The starting design was a nanobody modeled against a DUF5655 domain-containing protein from Pseudomonadota, lying across several helices and an adjoining loop.

Target sequence: MGVSGGKAKKAAANSVLTERQQKWFASVEASLERDTGKSIVEWVKIAKKCPETAPRKRAQWFRDKYGLGVNRIAHIVSVAFPGGPSWDEPDALLDQLWKEKDGRAIYEAVVKLVRKEFPEAVIGPRKTFVSFSRKVQFAGILPSKVGKAEIGLPLPVSASKRLEPMKRRPWAEKHSGLLVLYSPKDVDAEVKRLLTLAWAKGA

Starting nanobody: QLQLVESGGGLVQAGGSMRLSCAASGFTDIDIMGWHRQAPGKQRELVAKIKDGITSYDDSVKGRFTISRDNTKNTVYLQMNSLKVEDTAVYYCAARIRVLDFNSDYWGQGTQVTVSS

The nanobody's Ile32, His36, Leu46, Lys49, Trp107 and several CDR3 residues gathered around target Trp87 in that loop. CDR1 rested on target Trp24, while binder Tyr106 met the helix carrying target Asn71 and His75. Numbering is sequential along each chain, without an antibody scheme.

All structures and binding effects here were computed, and none was tested experimentally. Each variant was compared with the template, meaning the best design up to that point.

## Variant 1: Thr28 and Arg98

Alanine in place of Thr28, with tryptophan in place of Arg98, outperformed the starting design in silico. In CDR1, Ala28 still touched target Trp24 and added a backbone hydrogen bond to target Arg20. Neither residue at CDR3 position 98 made a lasting contact. Binder Phe102 and Asn103 gained contacts with target His75 and Ser78, respectively, while binder Val99 left target Phe25. Both mutations entered the template.

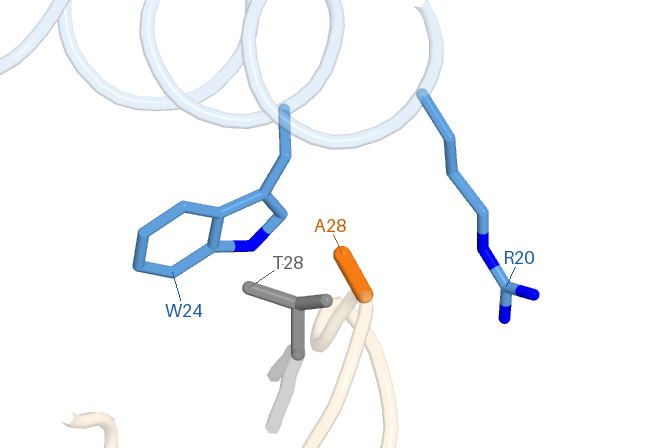
Alanine in place of Thr28 near target Arg20 and Trp24, with the old side chain gray, the new one orange and target residues blue. The close-ups each come from a single predicted structure, whose polar contacts are dashed; the description keeps to bonds found in a majority of the models.

## Variant 2: Gly34 and Phe102

With phenylalanine in place of Gly34 and tyrosine in place of Phe102, the design underperformed badly in silico and had no reliable pose. Gly34 in CDR1 had grazed target Trp87, while Phe102 in CDR3 had nestled among target Trp24, Phe25, His75, Ser78 and Val79. Either enlargement might have caused crowding.

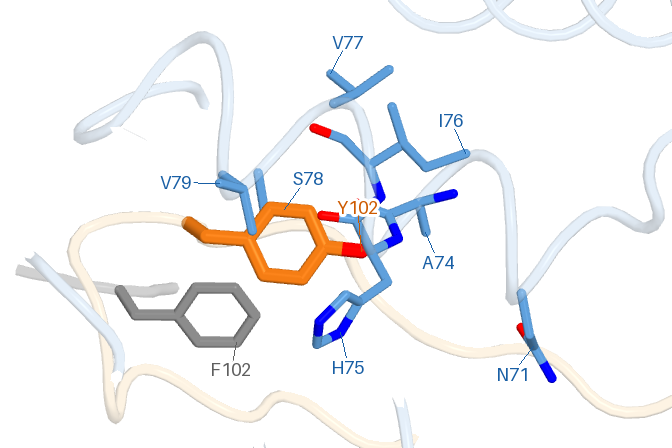
Tyrosine in place of Phe102, overlaid on the template's pose near target His75, Ser78 and Val79.

## Variant 3: Ala28

Threonine in place of Ala28 fell far behind the template in silico. Alanine had contacted target Arg20 and Trp24, but the variant could not be placed confidently. Since threonine had fitted here in the starting design, size alone seemed an insufficient explanation.

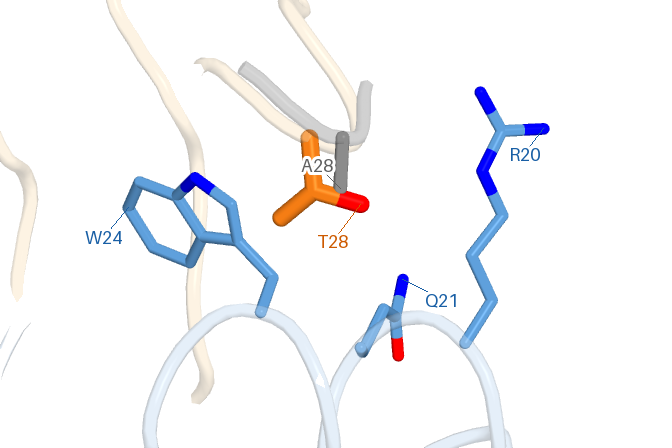
Threonine in place of Ala28, overlaid on the template's pose beside target Arg20, Gln21 and Trp24.

## Variant 4: Ala28 and Leu100

Leucine in place of Ala28, plus isoleucine in place of Leu100, underperformed in silico. Leu28 lay against target Arg20, Gln21 and Trp24 but lacked alanine's backbone hydrogen bond. In CDR3, Ile100 kept target Leu17 and lost target Val16. The pose also shifted, perhaps to accommodate the new shapes.

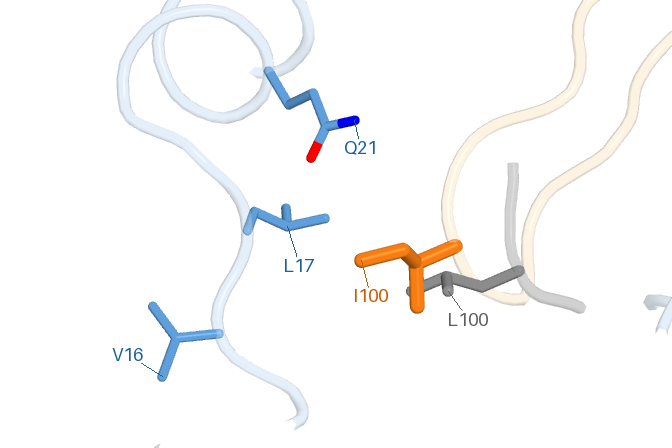
Isoleucine in place of Leu100 near target Val16, Leu17 and Gln21, with the template overlaid on the new pose.

## Variant 5: Trp98

Arginine in place of Trp98 underperformed by a wide margin in silico, leaving no dependable pose. Trp98 had no persistent target partner, so direct contacts did not explain the loss. Undoing either mutation from variant 1 was therefore costly in this template.

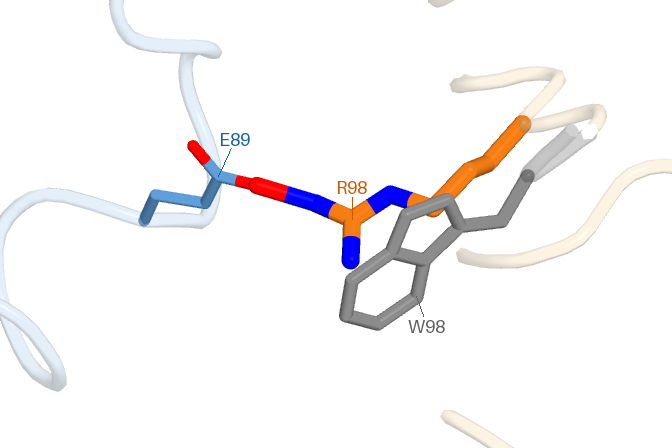
Arginine in place of Trp98, shown with target Glu89.

## Variant 6: Leu100 and Ser104

Pairing isoleucine in place of Leu100 with arginine in place of Ser104 brought a steep drop in silico, and the pose became uncertain. Leu100 had touched target Val16 and Leu17. Ser104 in CDR3 had hydrogen-bonded to target Ser78 and the backbone of target Ala74, a close arrangement that a long arginine probably could not reproduce, though its effect was not isolated.

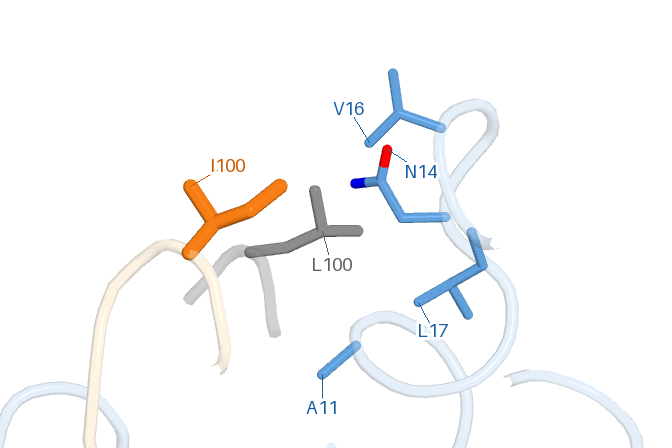
Isoleucine in place of Leu100, overlaid on the template's pose near target Val16 and Leu17.

## Variant 7: Ile32 and Gly34

Serine in place of both Ile32 and Gly34 underperformed severely in silico, with no convincing pose. In CDR1, Ile32 had packed against target Trp87, which Gly34 only brushed. Small polar side chains may have been poor company for that large indole ring.

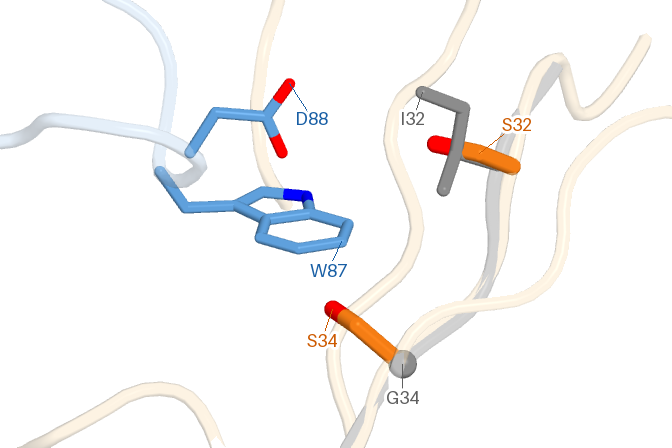
Serine in place of Ile32 and Gly34, overlaid on the template's pose beside target Trp87 and Asp88.

## Variant 8: Gly34

Leucine in place of Gly34 underperformed in silico. The nanobody adopted a different pose, in which leucine lacked even glycine's faint contact with target Trp87. All three replacements at this position appeared in losing variants, suggesting little room for a side chain, although only leucine was tested alone.

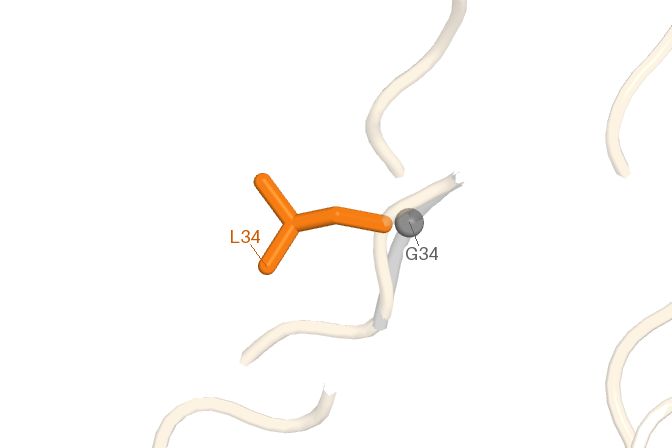
Leucine in place of Gly34, with the template overlaid on the new pose and no target residue close enough to draw.

## Variant 9: Val99

With isoleucine in place of Val99, the design outperformed the template in silico. At this CDR3 position, valine had reached only target Gln21, whereas isoleucine also reached target Trp24 and Phe25. The extra carbon plausibly filled space beside those rings, outweighing the lost hydrogen bond between binder Ala28 and target Arg20. This became the template.

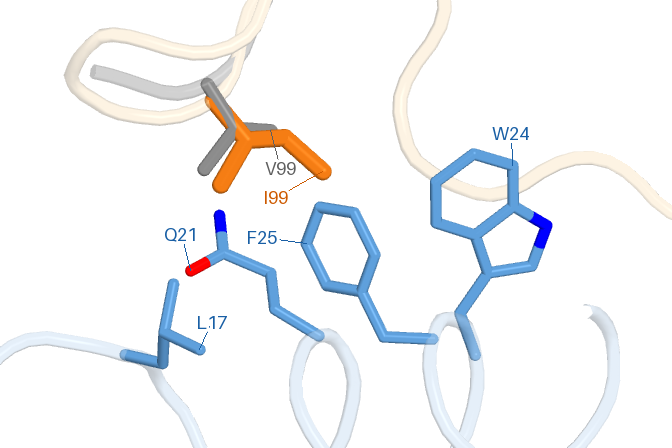
Isoleucine in place of Val99 among target Leu17, Gln21, Trp24 and Phe25.

## Variant 10: Asp29 and Leu100

Asparagine in place of Asp29, together with serine in place of Leu100, underperformed heavily in silico. No trustworthy pose emerged. The mutations removed the charge behind a CDR1 salt bridge to target Arg20 and the hydrophobic side chain facing target Val16 and Leu17. Either loss could have mattered.

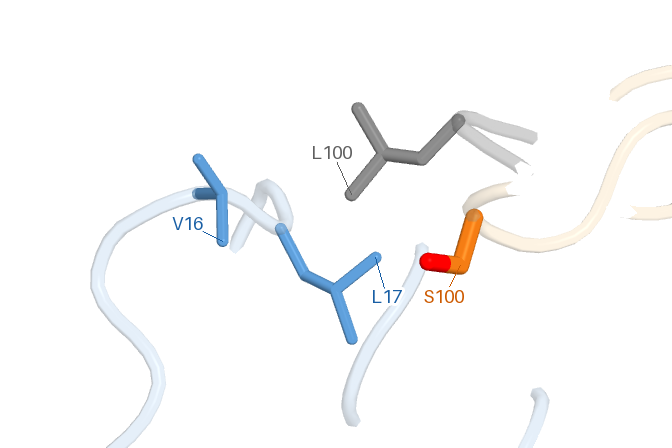
Serine in place of Leu100, overlaid on the template's pose beside target Val16 and Leu17.

## Variant 11: Leu100 and Asp105

Asparagine in place of Leu100, together with glycine in place of Asp105, outperformed the template in silico. Both new CDR3 residues merely skimmed the target, giving up leucine's packing against target Val16 and Leu17 and aspartate's hydrogen bonds to target Ser86 and Trp87. Binder Lys49 also lost its salt bridge to target Asp88.

In exchange, binder Asp101 formed a backbone-to-backbone hydrogen bond with target Gly83, and binder Asn103 bonded to target Glu89 and the backbone of target Gly84. The pair may have let CDR3 settle better against this loop. Both mutations were carried forward.

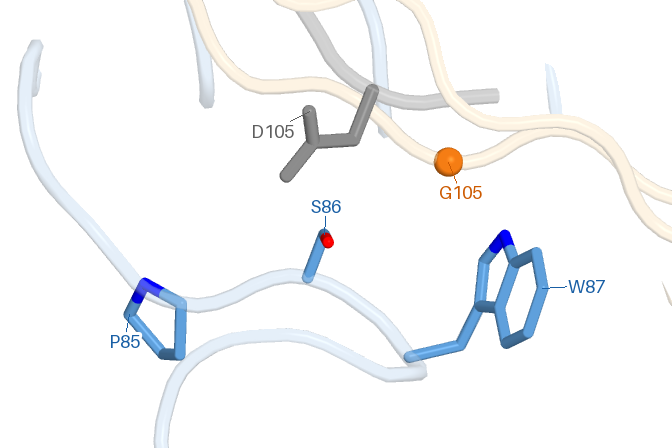
Glycine in place of Asp105 beside target Pro85, Ser86 and Trp87.

## Variant 12: Ala28

Threonine in place of Ala28 roughly matched the updated template in silico and was not retained. It preserved packing with target Trp24 and hydrogen-bonded to target Arg20, perhaps offsetting lost contacts from binder Lys49 to target Trp87 and binder Asn103 to target Glu89. The contrast with variant 3 suggested that this mutation's effect depended on the surrounding sequence.

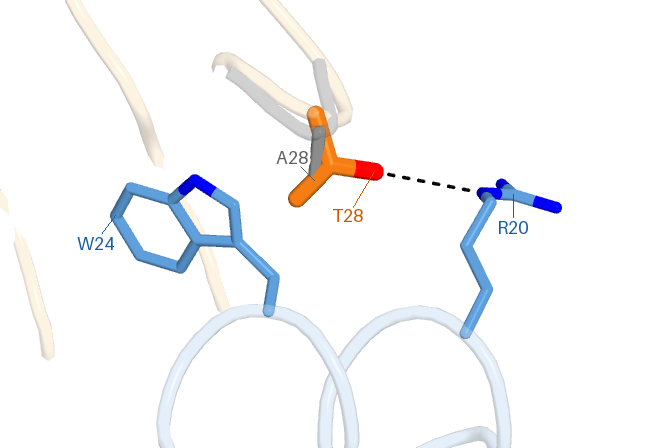
Threonine in place of Ala28 next to target Arg20 and Trp24.

## Variant 13: Ala28 and Ala95

A design with glutamate in place of Ala28 and tryptophan in place of Ala95 greatly underperformed in silico and lacked a well-defined pose. Ala28 had rested on target Trp24, and the backbone of Ala95 in CDR3 had hydrogen-bonded to target Trp87. Added bulk could have disturbed either site.

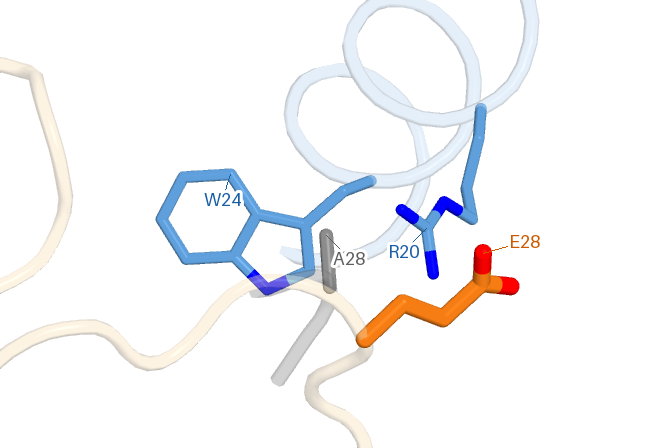
Glutamate in place of Ala28, overlaid on the template's pose near target Arg20 and Trp24.

## Variant 14: Phe102

On its own, tyrosine in place of Phe102 underperformed sharply in silico. The ring kept its neighbors and added a hydrogen bond to target His75. Binder Lys49 traded packing on target Trp87 for a salt bridge to target Asp88, and binder Asn103 lost target Glu89. Burying a hydroxyl may have cost more than its hydrogen bond returned.

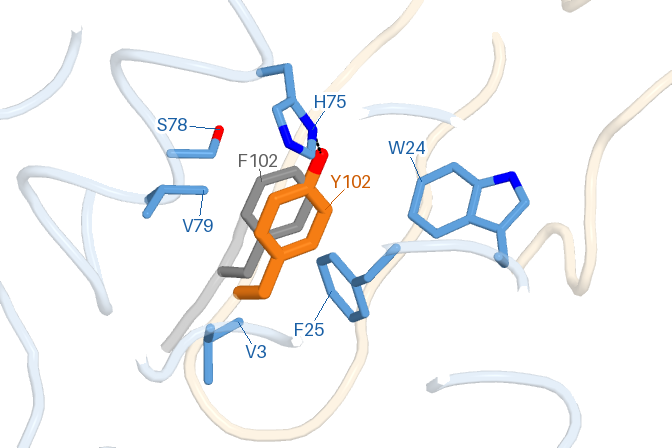
Tyrosine in place of Phe102 among target Trp24, Phe25, His75, Ser78 and Val79.

## Variant 15: Asp29 and Met33

Glutamate in place of Asp29 and tryptophan in place of Met33 left the design far below the template in silico. Despite keeping the charge, Glu29 lost the salt bridge to target Arg20 and only grazed target Gln21, suggesting that reach mattered. CDR1 position 33 scarcely met target Trp87 before or after, though tryptophan might have strained the nanobody itself.

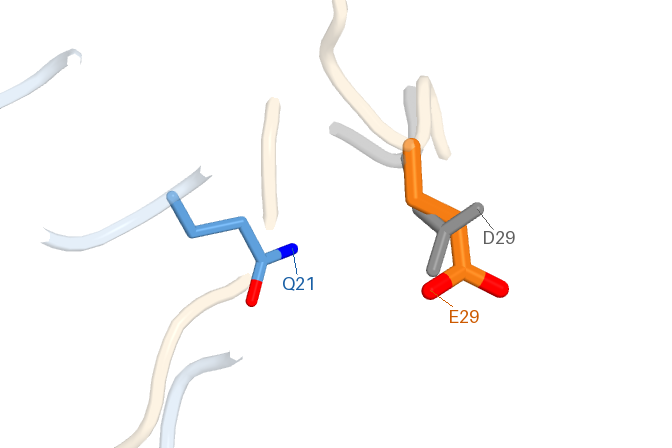
Glutamate in place of Asp29 near target Gln21, with the template overlaid on the new pose.

## Variant 16: Asp101 and Phe102

Combining leucine in place of Asp101 with histidine in place of Phe102 underperformed by a large margin in silico. Leu101 preserved the backbone bond to target Gly83 and added packing against target Pro82. His102 hydrogen-bonded to target Ser78 but lost target Trp24 and Val79. As with tyrosine, a more polar ring may have suited this pocket poorly, although Leu101 could have contributed.

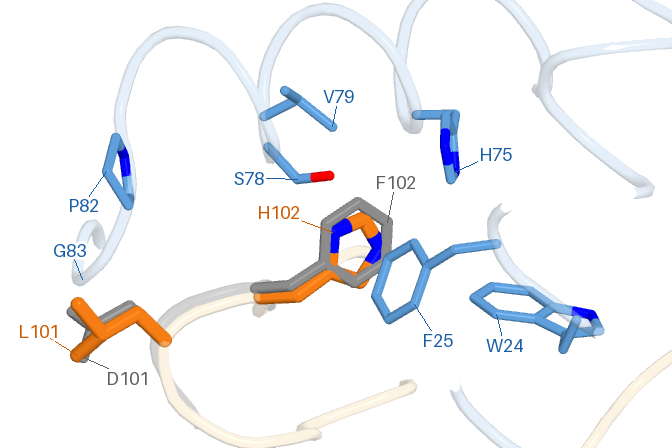
Histidine in place of Phe102 and leucine in place of Asp101, with target Trp24, Phe25, His75, Ser78, Val79, Pro82 and Gly83.

## What the predictions favored

The best design was variant 11, carrying Ala28, Trp98, Ile99, Asn100 and Gly105. It far outperformed the starting design in silico, with moderate confidence in its predicted interface.

Final nanobody: QLQLVESGGGLVQAGGSMRLSCAASGFADIDIMGWHRQAPGKQRELVAKIKDGITSYDDSVKGRFTISRDNTKNTVYLQMNSLKVEDTAVYYCAARIWINDFNSGYWGQGTQVTVSS

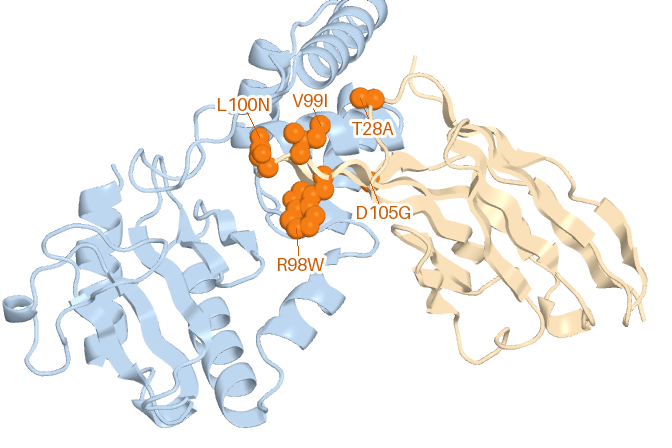
The final complex, with the target pale blue, the binder pale orange and side chains that differ from the start as orange spheres.

The predictions favored nonpolar cover for two aromatic regions. Binder Ile32, His36, Leu46, Ala94 and Trp107 helped enclose target Trp87, while binder Ile99 and Phe102 covered target Trp24 and Phe25. Around these, binder Asp29 and Arg96 formed salt bridges with target Arg20 and Asp88, respectively, and the binder's short polar Asn103 and Ser104 supplied hydrogen bonds.

The models also preferred a small residue at binder position 28, glycine at 34, and Asn100 paired with Gly105. Tryptophan beat arginine at 98 and touched target Glu89 in the final complex. On this computed evidence, the changes to avoid were a more polar ring at 102 and a side chain at 34. Less certainly, because they were tried only in pairs, so were bulk at 95 or 104, serine at 32 and replacement of Asp29.